# Reshaping a nanobody interface on a DUF3108 domain protein

The target was a DUF3108 domain-containing protein from Hydrogenivirga, and the binder was a nanobody of 119 residues. All structures and binding effects described here were computed, and none was measured; whether any of these designs really binds is unknown. Both chains are numbered sequentially from their first residue, so binder numbers do not follow an antibody scheme.

Target sequence: MKALVVLTLTALSLSPASDKFELKPYLFKSYERYIYDYREVFRGVRNTGRFEIVIRKKGKEYEVTIGGRYREWEGVVSERFTDASEVAGFVLMKSYFNHHWLIPLTRTLFSKALVKVLRAKNLDLSPGVKKLDEDTLRVVRKCKVGGLSGRMIEILKGKEVVFRLCLSPYTSLPTYVYKKSEEGNLYEIKLLEYSDLK

Starting nanobody: QVQLVESGGGLVQAGGTLKLSCAASGSLSDFYVLAWYRQAPGKQRELVASIFVGGSTRYADSVKGRFTISKDNAENTLYLRMNSLKPEDTAVYYCKAMGWDDDSLLQYWGQGTQVTVSS

Structure prediction before any mutation:
Amino acid sequence: MKALVVLTLTALSLSPASDKFELKPYLFKSYERYIYDYREVFRGVRNTGRFEIVIRKKGKEYEVTIGGRYREWEGVVSERFTDASEVAGFVLMKSYFNHHWLIPLTRTLFSKALVKVLRAKNLDLSPGVKKLDEDTLRVVRKCKVGGLSGRMIEILKGKEVVFRLCLSPYTSLPTYVYKKSEEGNLYEIKLLEYSDLK
Amino acid sequence: QVQLVESGGGLVQAGGTLKLSCAASGSLSDFYVLAWYRQAPGKQRELVASIFVGGSTRYADSVKGRFTISKDNAENTLYLRMNSLKPEDTAVYYCKAMGWDDDSLLQYWGQGTQVTVSS
């Protein structure tokens, strides 16, 4: 079993001796609250959304509550999990059936592009540039989003940024995701607020 | 395109056991959720069991303790082991793989395999 086959959520650990970050499977904290702002350009049309994600530990389970709005849709869903890897699949299934306001999360926080980047062979979170193939670069640099420091992973095709991901050691979820699809659609989710205190 | 082909259905007496297989033409590790659904005549298709990319599983209340979902990534095959079968388990069973691409949710269905449980 690969370490990255579990939910795409990652935790960074900081070494006191340097700026080295490591990807590790991460369990949610006892309480986490996220407020995200979402923006897109989808087939030339600007749309926006706003999401609140609250995670509460309940014994060996996590209760995850997601509320938000996107276009004409809004709602709240809540579910208990024993395994963090279930959250992405749950969001995917719910957005398919009845909760279309969840679609932005499947395009960003739980996207295939994010999984592909985090599953990359020899991923190094030290700042720098790595050529992945003739036309593709991976750039790692420092980021600060929602008041939280971390590492930004960027993927460039040619001179164009097609993916950005900011990971913070202080959160279980990314603080920032930007993605340009092959069809040219743009998706961005940005952490506005974070609290790990009730 | 991913193709899913179910096998292992058939006629079985109540209390019996069957093991369904779903062979995939692509890698199962590319999907967030793999699942078995069933549809009895005149009823809506219902979720029976799910297995998530991290290996955790979920079951409908009506099959908990009797059915086990599993996968073999090397063989690209999803399984459903069904024990203590009841006549109300009679249905066409479908496998489903769910994931996404850049802009769309992707889902793939098998053609189904018939399970008939006689009393």

In the starting model, the nanobody sat across target helices and an edge of strands and loops. From CDR1, Y32 packed on target residues T8, A88 and L92, and V33 on G89 and M93. In CDR2, F52 packed on E86 and G89, S56 hydrogen-bonded to E86, and R58 formed salt bridges with E79 and E86. CDR3 supplied the rest: M98, W100 and L105 covered a largely greasy helical patch around L92 and Y96, Q107 hydrogen-bonded to Y96, and D102 and D103 reached the 179–187 stretch.

This design was the first reference. Each candidate was built on the current reference, and its mutations were kept only if its predicted binding was better.

## S29G with D102Q

S29G and D102Q were logged together, and affinity for the target was predicted to have worsened. Binder S29 had only grazed target R119. D102 did more: its backbone hydrogen-bonded to K179, its side chain hydrogen-bonded to the backbone of E182, and it packed on S181. The model found no reliable placement for the variant. Losing the negative charge near K179 may have contributed, but the pair was not separated.

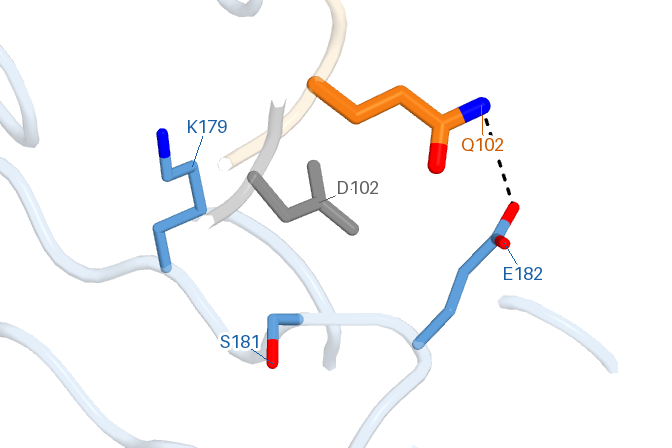
D102Q beside target residues K179, S181 and E182, with the old side chain in gray, the new one in orange and the target in blue. Dashes in these pictures mark polar contacts in a single prediction; the text goes by what most predictions agree on, which may be fewer bonds.

## D102S with Q107M

The model said that D102S and Q107M together weakened the interface. D102 had held the K179–E182 stretch, while Q107 had both packed on target Y96 and hydrogen-bonded to it. Neither new residue could be placed with confidence. Serine is shorter and uncharged, and methionine cannot replace glutamine's side-chain hydrogen bond, so either change may have hurt.

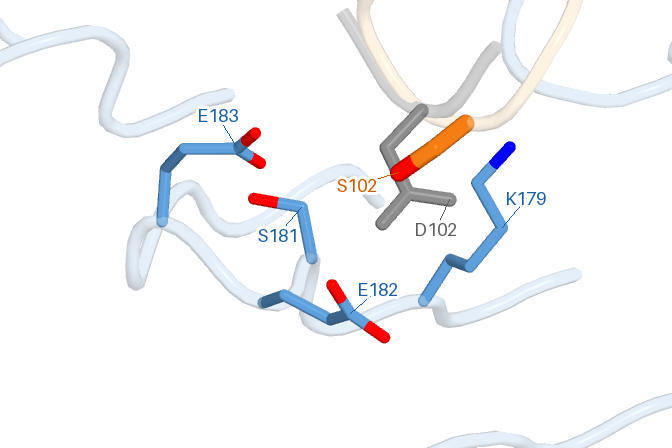
D102S beside target residues K179, S181, E182 and E183.

## V53W with G54R

For the variant carrying V53W and G54R, predicted binding affinity declined. In the reference, V53 packed on target V5, and G54 lightly touched V5, D83 and S85. The new arrangement was too uncertain to read contacts from. Two large side chains replacing small ones probably crowded this close-fitting part of CDR2, though the result does not say which mattered more.

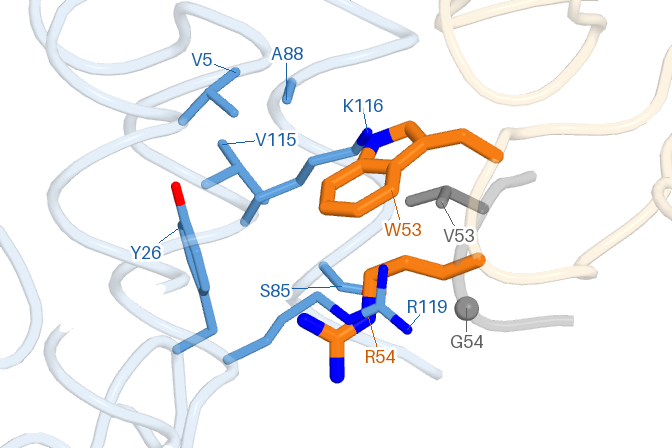
V53W and G54R near target residues V5, S85, A88 and R119.

## D102N

With D102N made alone, recognition of the target was predicted to deteriorate. This isolated the CDR3 position that contacted K179, S181 and E182. Asparagine is close to aspartate in size and still polar, but it has no charge. The likeliest reading is that the negative charge near K179 mattered, even with E182 close by. No dependable pose emerged to show what became of the contacts.

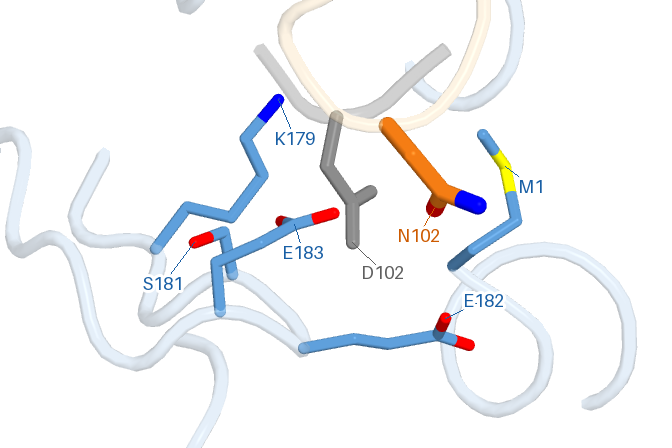
D102N beside target residues K179, S181, E182 and E183.

## V33L with L105Q

With V33L and L105Q, predicted binding weakened. V33 had packed on target G89 and M93, and L105 on L92, Y96 and T106. The model could not settle the variant's position. L105Q put a polar group where a greasy one had been, a plausible cost, but the extra bulk of L33 could also have contributed.

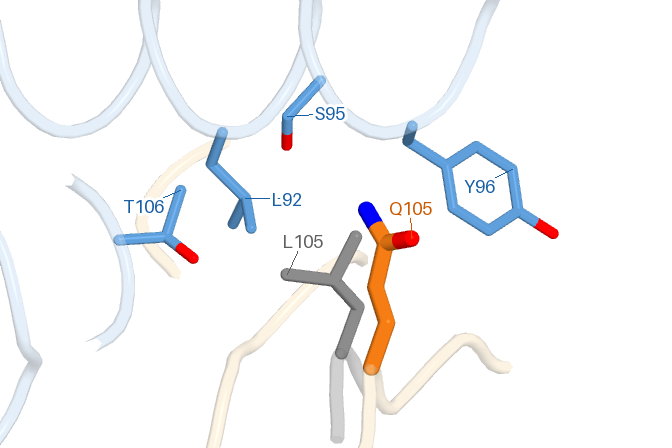
L105Q among target residues L92, S95, Y96 and T106.

## G54H with R58Y

G54H and R58Y were logged as a pair, and affinity was predicted to have worsened. G54 made only light contact with the target, whereas R58 formed salt bridges with E79 and E86 and hydrogen-bonded to the backbone of R80. Tyrosine cannot form those salt bridges, which may explain much of the loss. Histidine also added bulk at G54, and the pose was unreliable.

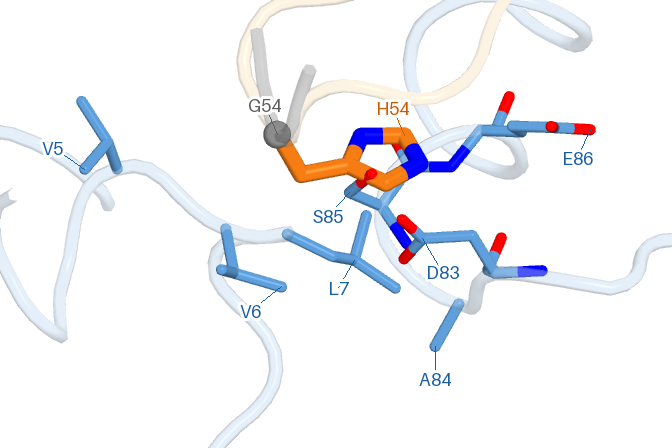
G54H near target residues V5, D83, S85 and E86, with the variant laid onto the earlier design's pose.

## D102R with Q107G

The model said that D102R and Q107G together weakened the interface. D102R reversed the charge facing target K179, and Q107G removed the side chain that had engaged Y96. Repulsion between R102 and K179 is a reasonable inference, although E182 nearby might have offset some of it. The variant had no trustworthy placement, and the two effects remained tangled.

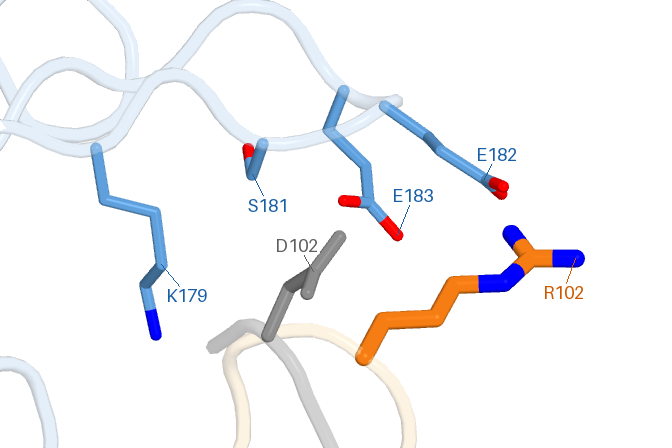
D102R beside target residues K179, S181, E182 and E183.

## S29R with S56T

For the S29R and S56T variant, predicted binding affinity declined. S29 sat at the margin, just reaching target R119, so an arginine there would have brought like charges together. S56 packed on D83 and E86 and hydrogen-bonded to E86; threonine keeps the hydroxyl but is bulkier. Either change could have contributed, and the model gave no firm pose.

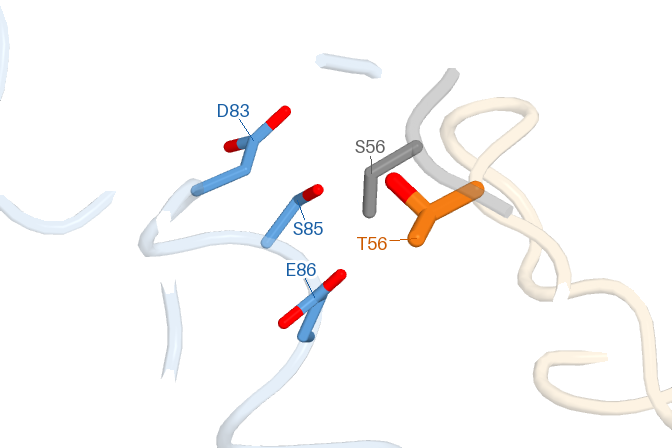
S56T near target residues D83, S85 and E86.

## F52K with D102N

With F52K and D102N made together, recognition was predicted to deteriorate. D102N had already been unfavorable alone, so this candidate says little about F52K. In the reference, F52 packed on target E86 and G89. Lysine could have approached E86 with opposite charge, but it would have given up the aromatic surface. No confident arrangement was available to show the balance.

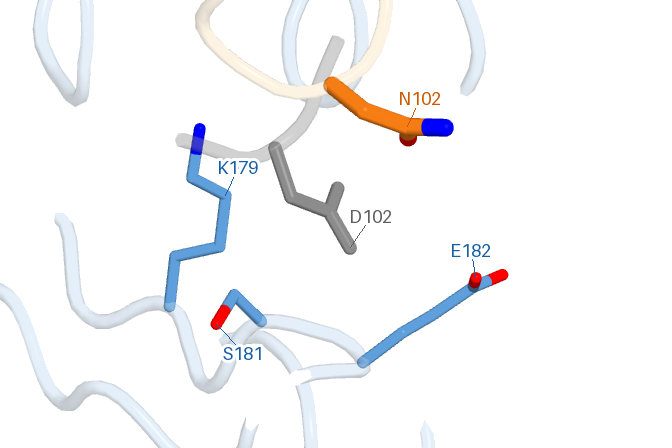
D102N beside target residues K179, S181 and E182.

## W100E

With W100E, predicted binding improved by a large margin, and the mutation was carried into the new reference. W100 had packed on target L92, F110, S111 and K112. E100 instead packed on T106 and S111, and its side chain hydrogen-bonded to the backbone of K112. Y32 gained a hydrogen bond to that backbone too, while the side-chain hydrogen bond from Q107 to Y96 was lost. A negative charge beside K112 probably suited this spot better than a large aromatic ring.

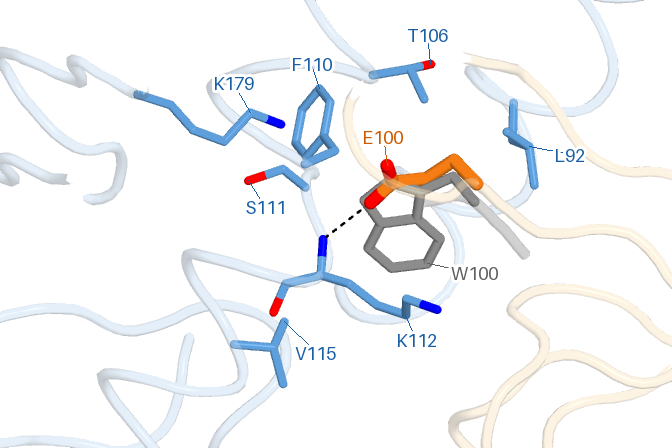
W100E near target residues L92, T106, F110, S111 and K112.

## G54L

G54L was logged on the W100E reference, and affinity was predicted to have worsened sharply. G54 had lightly touched target V5 and S85; L54 packed on R119 instead. Elsewhere, Y32 lost its packing on F110, and both E100 and L105 lost theirs on T106. The added bulk probably disturbed the fit, and a greasy side chain against a charged arginine was poor compensation.

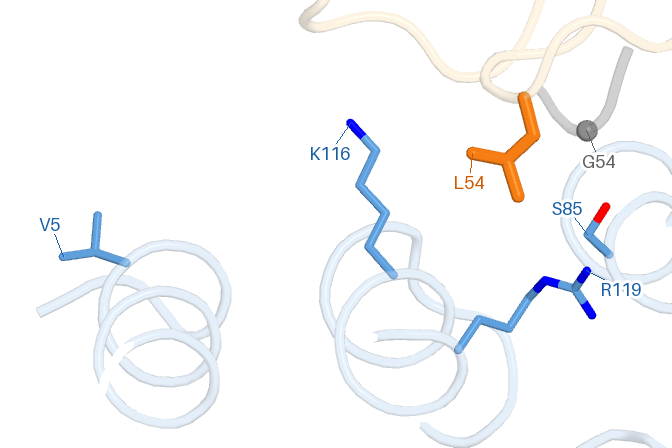
G54L near target residues V5, S85, K116 and R119.

## G54L with Q107G

The model said that G54L and Q107G together greatly weakened the interface. The binder shifted on the target, and neither new residue kept a steady contact. Y32 lost its contacts with A88 and F110, while framework L47 moved onto F97. Since G54L had been unfavorable alone, its bulk may again have been the main problem; the share due to Q107G was unclear.

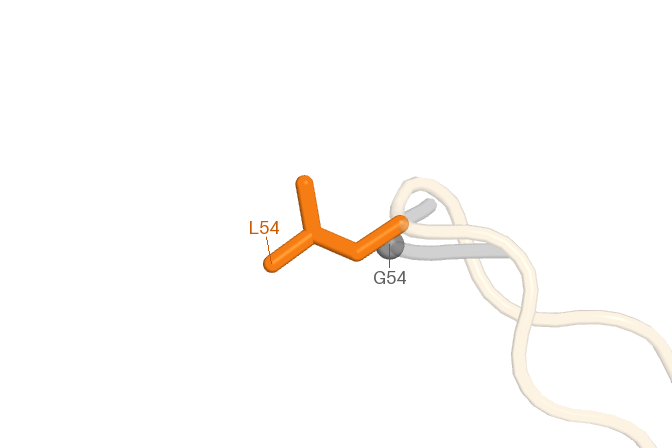
G54L with the old binder laid onto the new pose, where no target residue is close enough to be drawn.

## D30H with E100D

For the D30H and E100D variant, predicted binding affinity declined steeply. D30 had brushed target K112, and E100 had hydrogen-bonded to that residue's backbone. Aspartate keeps the charge of glutamate but is shorter, so it may not have reached as well; D30H also removed a negative charge near K112. The model offered no reliable pose to separate the two.

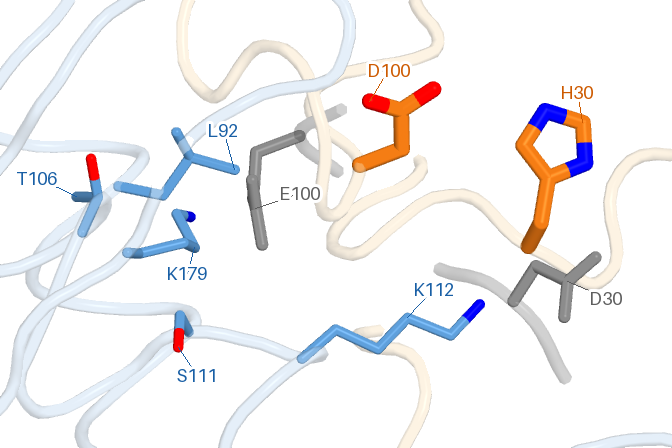
D30H and E100D near target residues L92, T106, S111 and K112.

## S56K with Q107R

With S56K and Q107R, recognition was predicted to deteriorate severely. S56 had hydrogen-bonded to target E86, and Q107 had packed on Y96 while its backbone hydrogen-bonded there. Lysine near E86 looks reasonable on charge alone, so the contacts do not explain the result. Added size at both positions is one possibility, but the pose was too uncertain to test it.

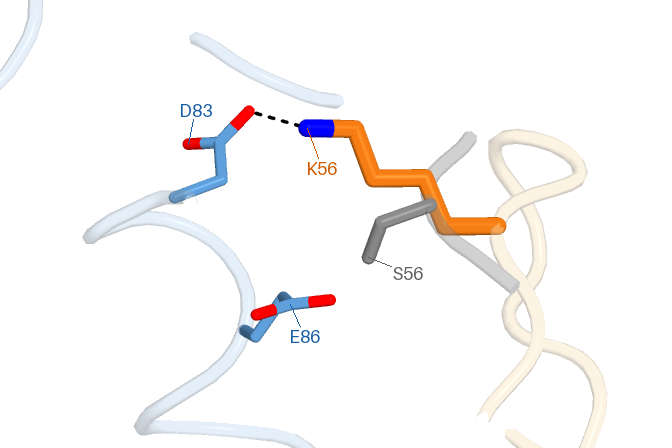
S56K near target residues D83 and E86.

## G54S with L105S

With G54S and L105S, predicted binding weakened greatly. G54 still made only light contact with V5 and S85, while L105 packed on target Y96 and T106. Serine at 105 is smaller and more polar than leucine, and probably filled that greasy site poorly. G54S was not tested alone, so its share is unknown, and the variant's pose was not dependable.

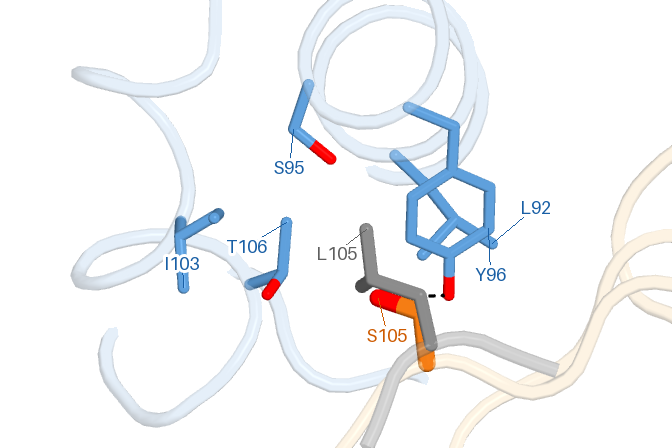
L105S among target residues L92, S95, Y96, I103 and T106.

## V53I with Q107G

V53I and Q107G were logged together, and affinity was predicted to have improved greatly. Both joined W100E in the reference. I53 still only grazed target V5, and G107 kept just a light touch on Y96. The clearer gain came from binder K96, which now packed on target Y96 and hydrogen-bonded to it; Y32 also packed on G89. Removing bulk at position 107 may have made room for this, but neither mutation was isolated.

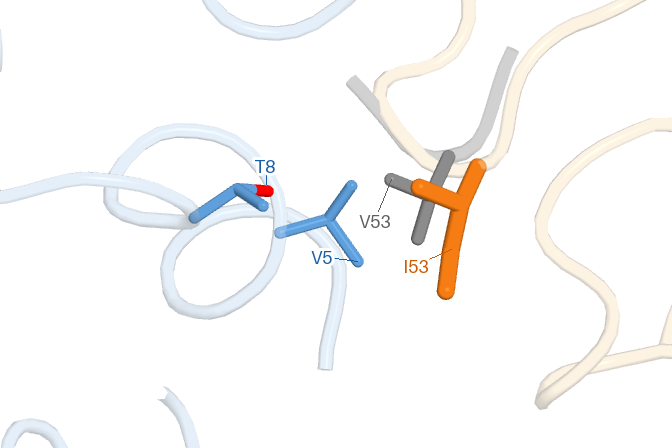
V53I near target residues V5 and T8.

## V33L with S104V

The model said that V33L and S104V together severely weakened the interface. V33 had packed on target G89 and M93, and S104 had lightly touched R43. Leucine is larger than valine, and valine at 104 is greasier than serine beside a charged arginine. Either could have disturbed the fit, but no confident placement showed how.

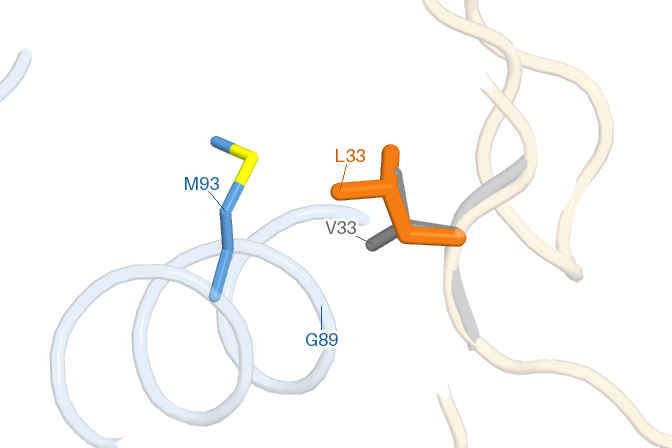
V33L near target residues G89 and M93, with the variant laid onto the earlier design's pose.

## G54L on the updated reference

For the G54L variant, now built with W100E, V53I and Q107G in place, predicted binding affinity declined sharply. The binder shifted again, and L54 found no steady contact. Y32 lost its packing on A88 and G89 and its hydrogen bond to the backbone of F110; Y32 and V33 moved onto Y96. Bulk at position 54 again seems the simplest explanation.

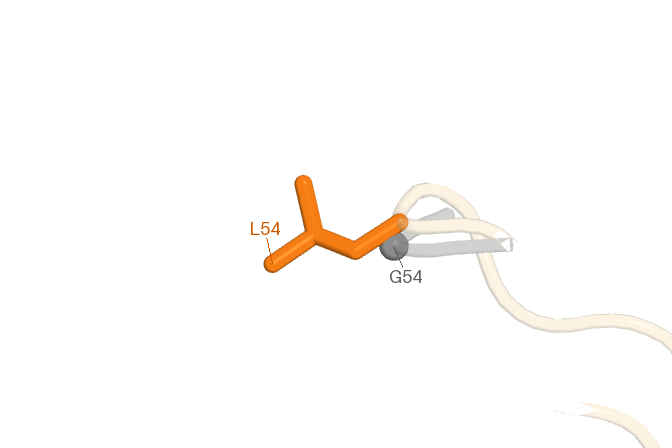
G54L with the old binder laid onto the new pose, where no target residue is close enough to be drawn.

## The final design

The best design overall carried W100E, V53I and Q107G, and its predicted binding was far better than that of the starting nanobody.

Final nanobody: QVQLVESGGGLVQAGGTLKLSCAASGSLSDFYVLAWYRQAPGKQRELVASIFIGGSTRYADSVKGRFTISKDNAENTLYLRMNSLKPEDTAVYYCKAMGEDDDSLLGYWGQGTQVTVSS

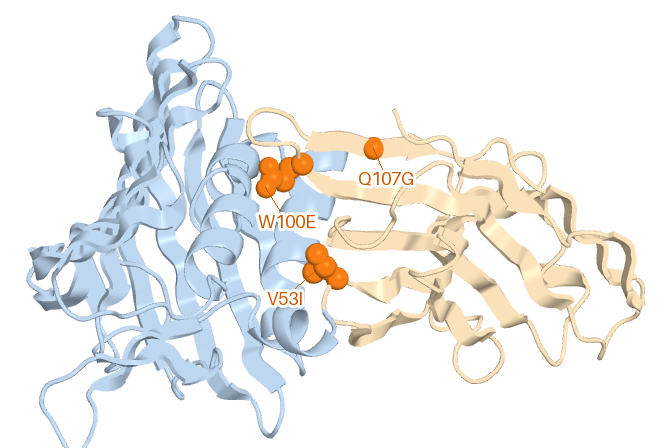
The whole final complex, with the target in pale blue, the binder in pale orange and the side chains that differ from the start as orange spheres.

## What this target wants from a binder

The predictions favor charge that complements the target at each end of the interface. R58 should stay positive to meet E79 and E86, although its only replacement, tyrosine, was tested alongside G54H. D102 should stay negative near K179: every replacement came out worse, including asparagine alone. At position 100, glutamate beside K112 was strongly preferred to tryptophan; shortening it to aspartate looked unfavorable, but only together with D30H.

Between those ends, the target appears to want compact, greasy side chains. V33 fits against G89 and M93, and L105 against Y96 and T106, though their replacements were always tested in pairs. F52, Y32 and M98 also support this surface, but F52 was changed only alongside D102N, and the other two were never varied. D103, also untested, holds S181, N185 and Y187 through hydrogen bonds.

Position 54 is best left as glycine. Leucine was strongly unfavorable alone on two different references, and arginine, histidine and serine also did poorly in combinations. S56 is best kept, with the same caution about paired tests. Near Y96, glycine at 107 worked with V53I, leaving K96 to make the contact, yet it did not rescue candidates carrying D102R or G54L. The predictions therefore advise against bulk at 54, lost negative charge at 102 and polar replacements at 105.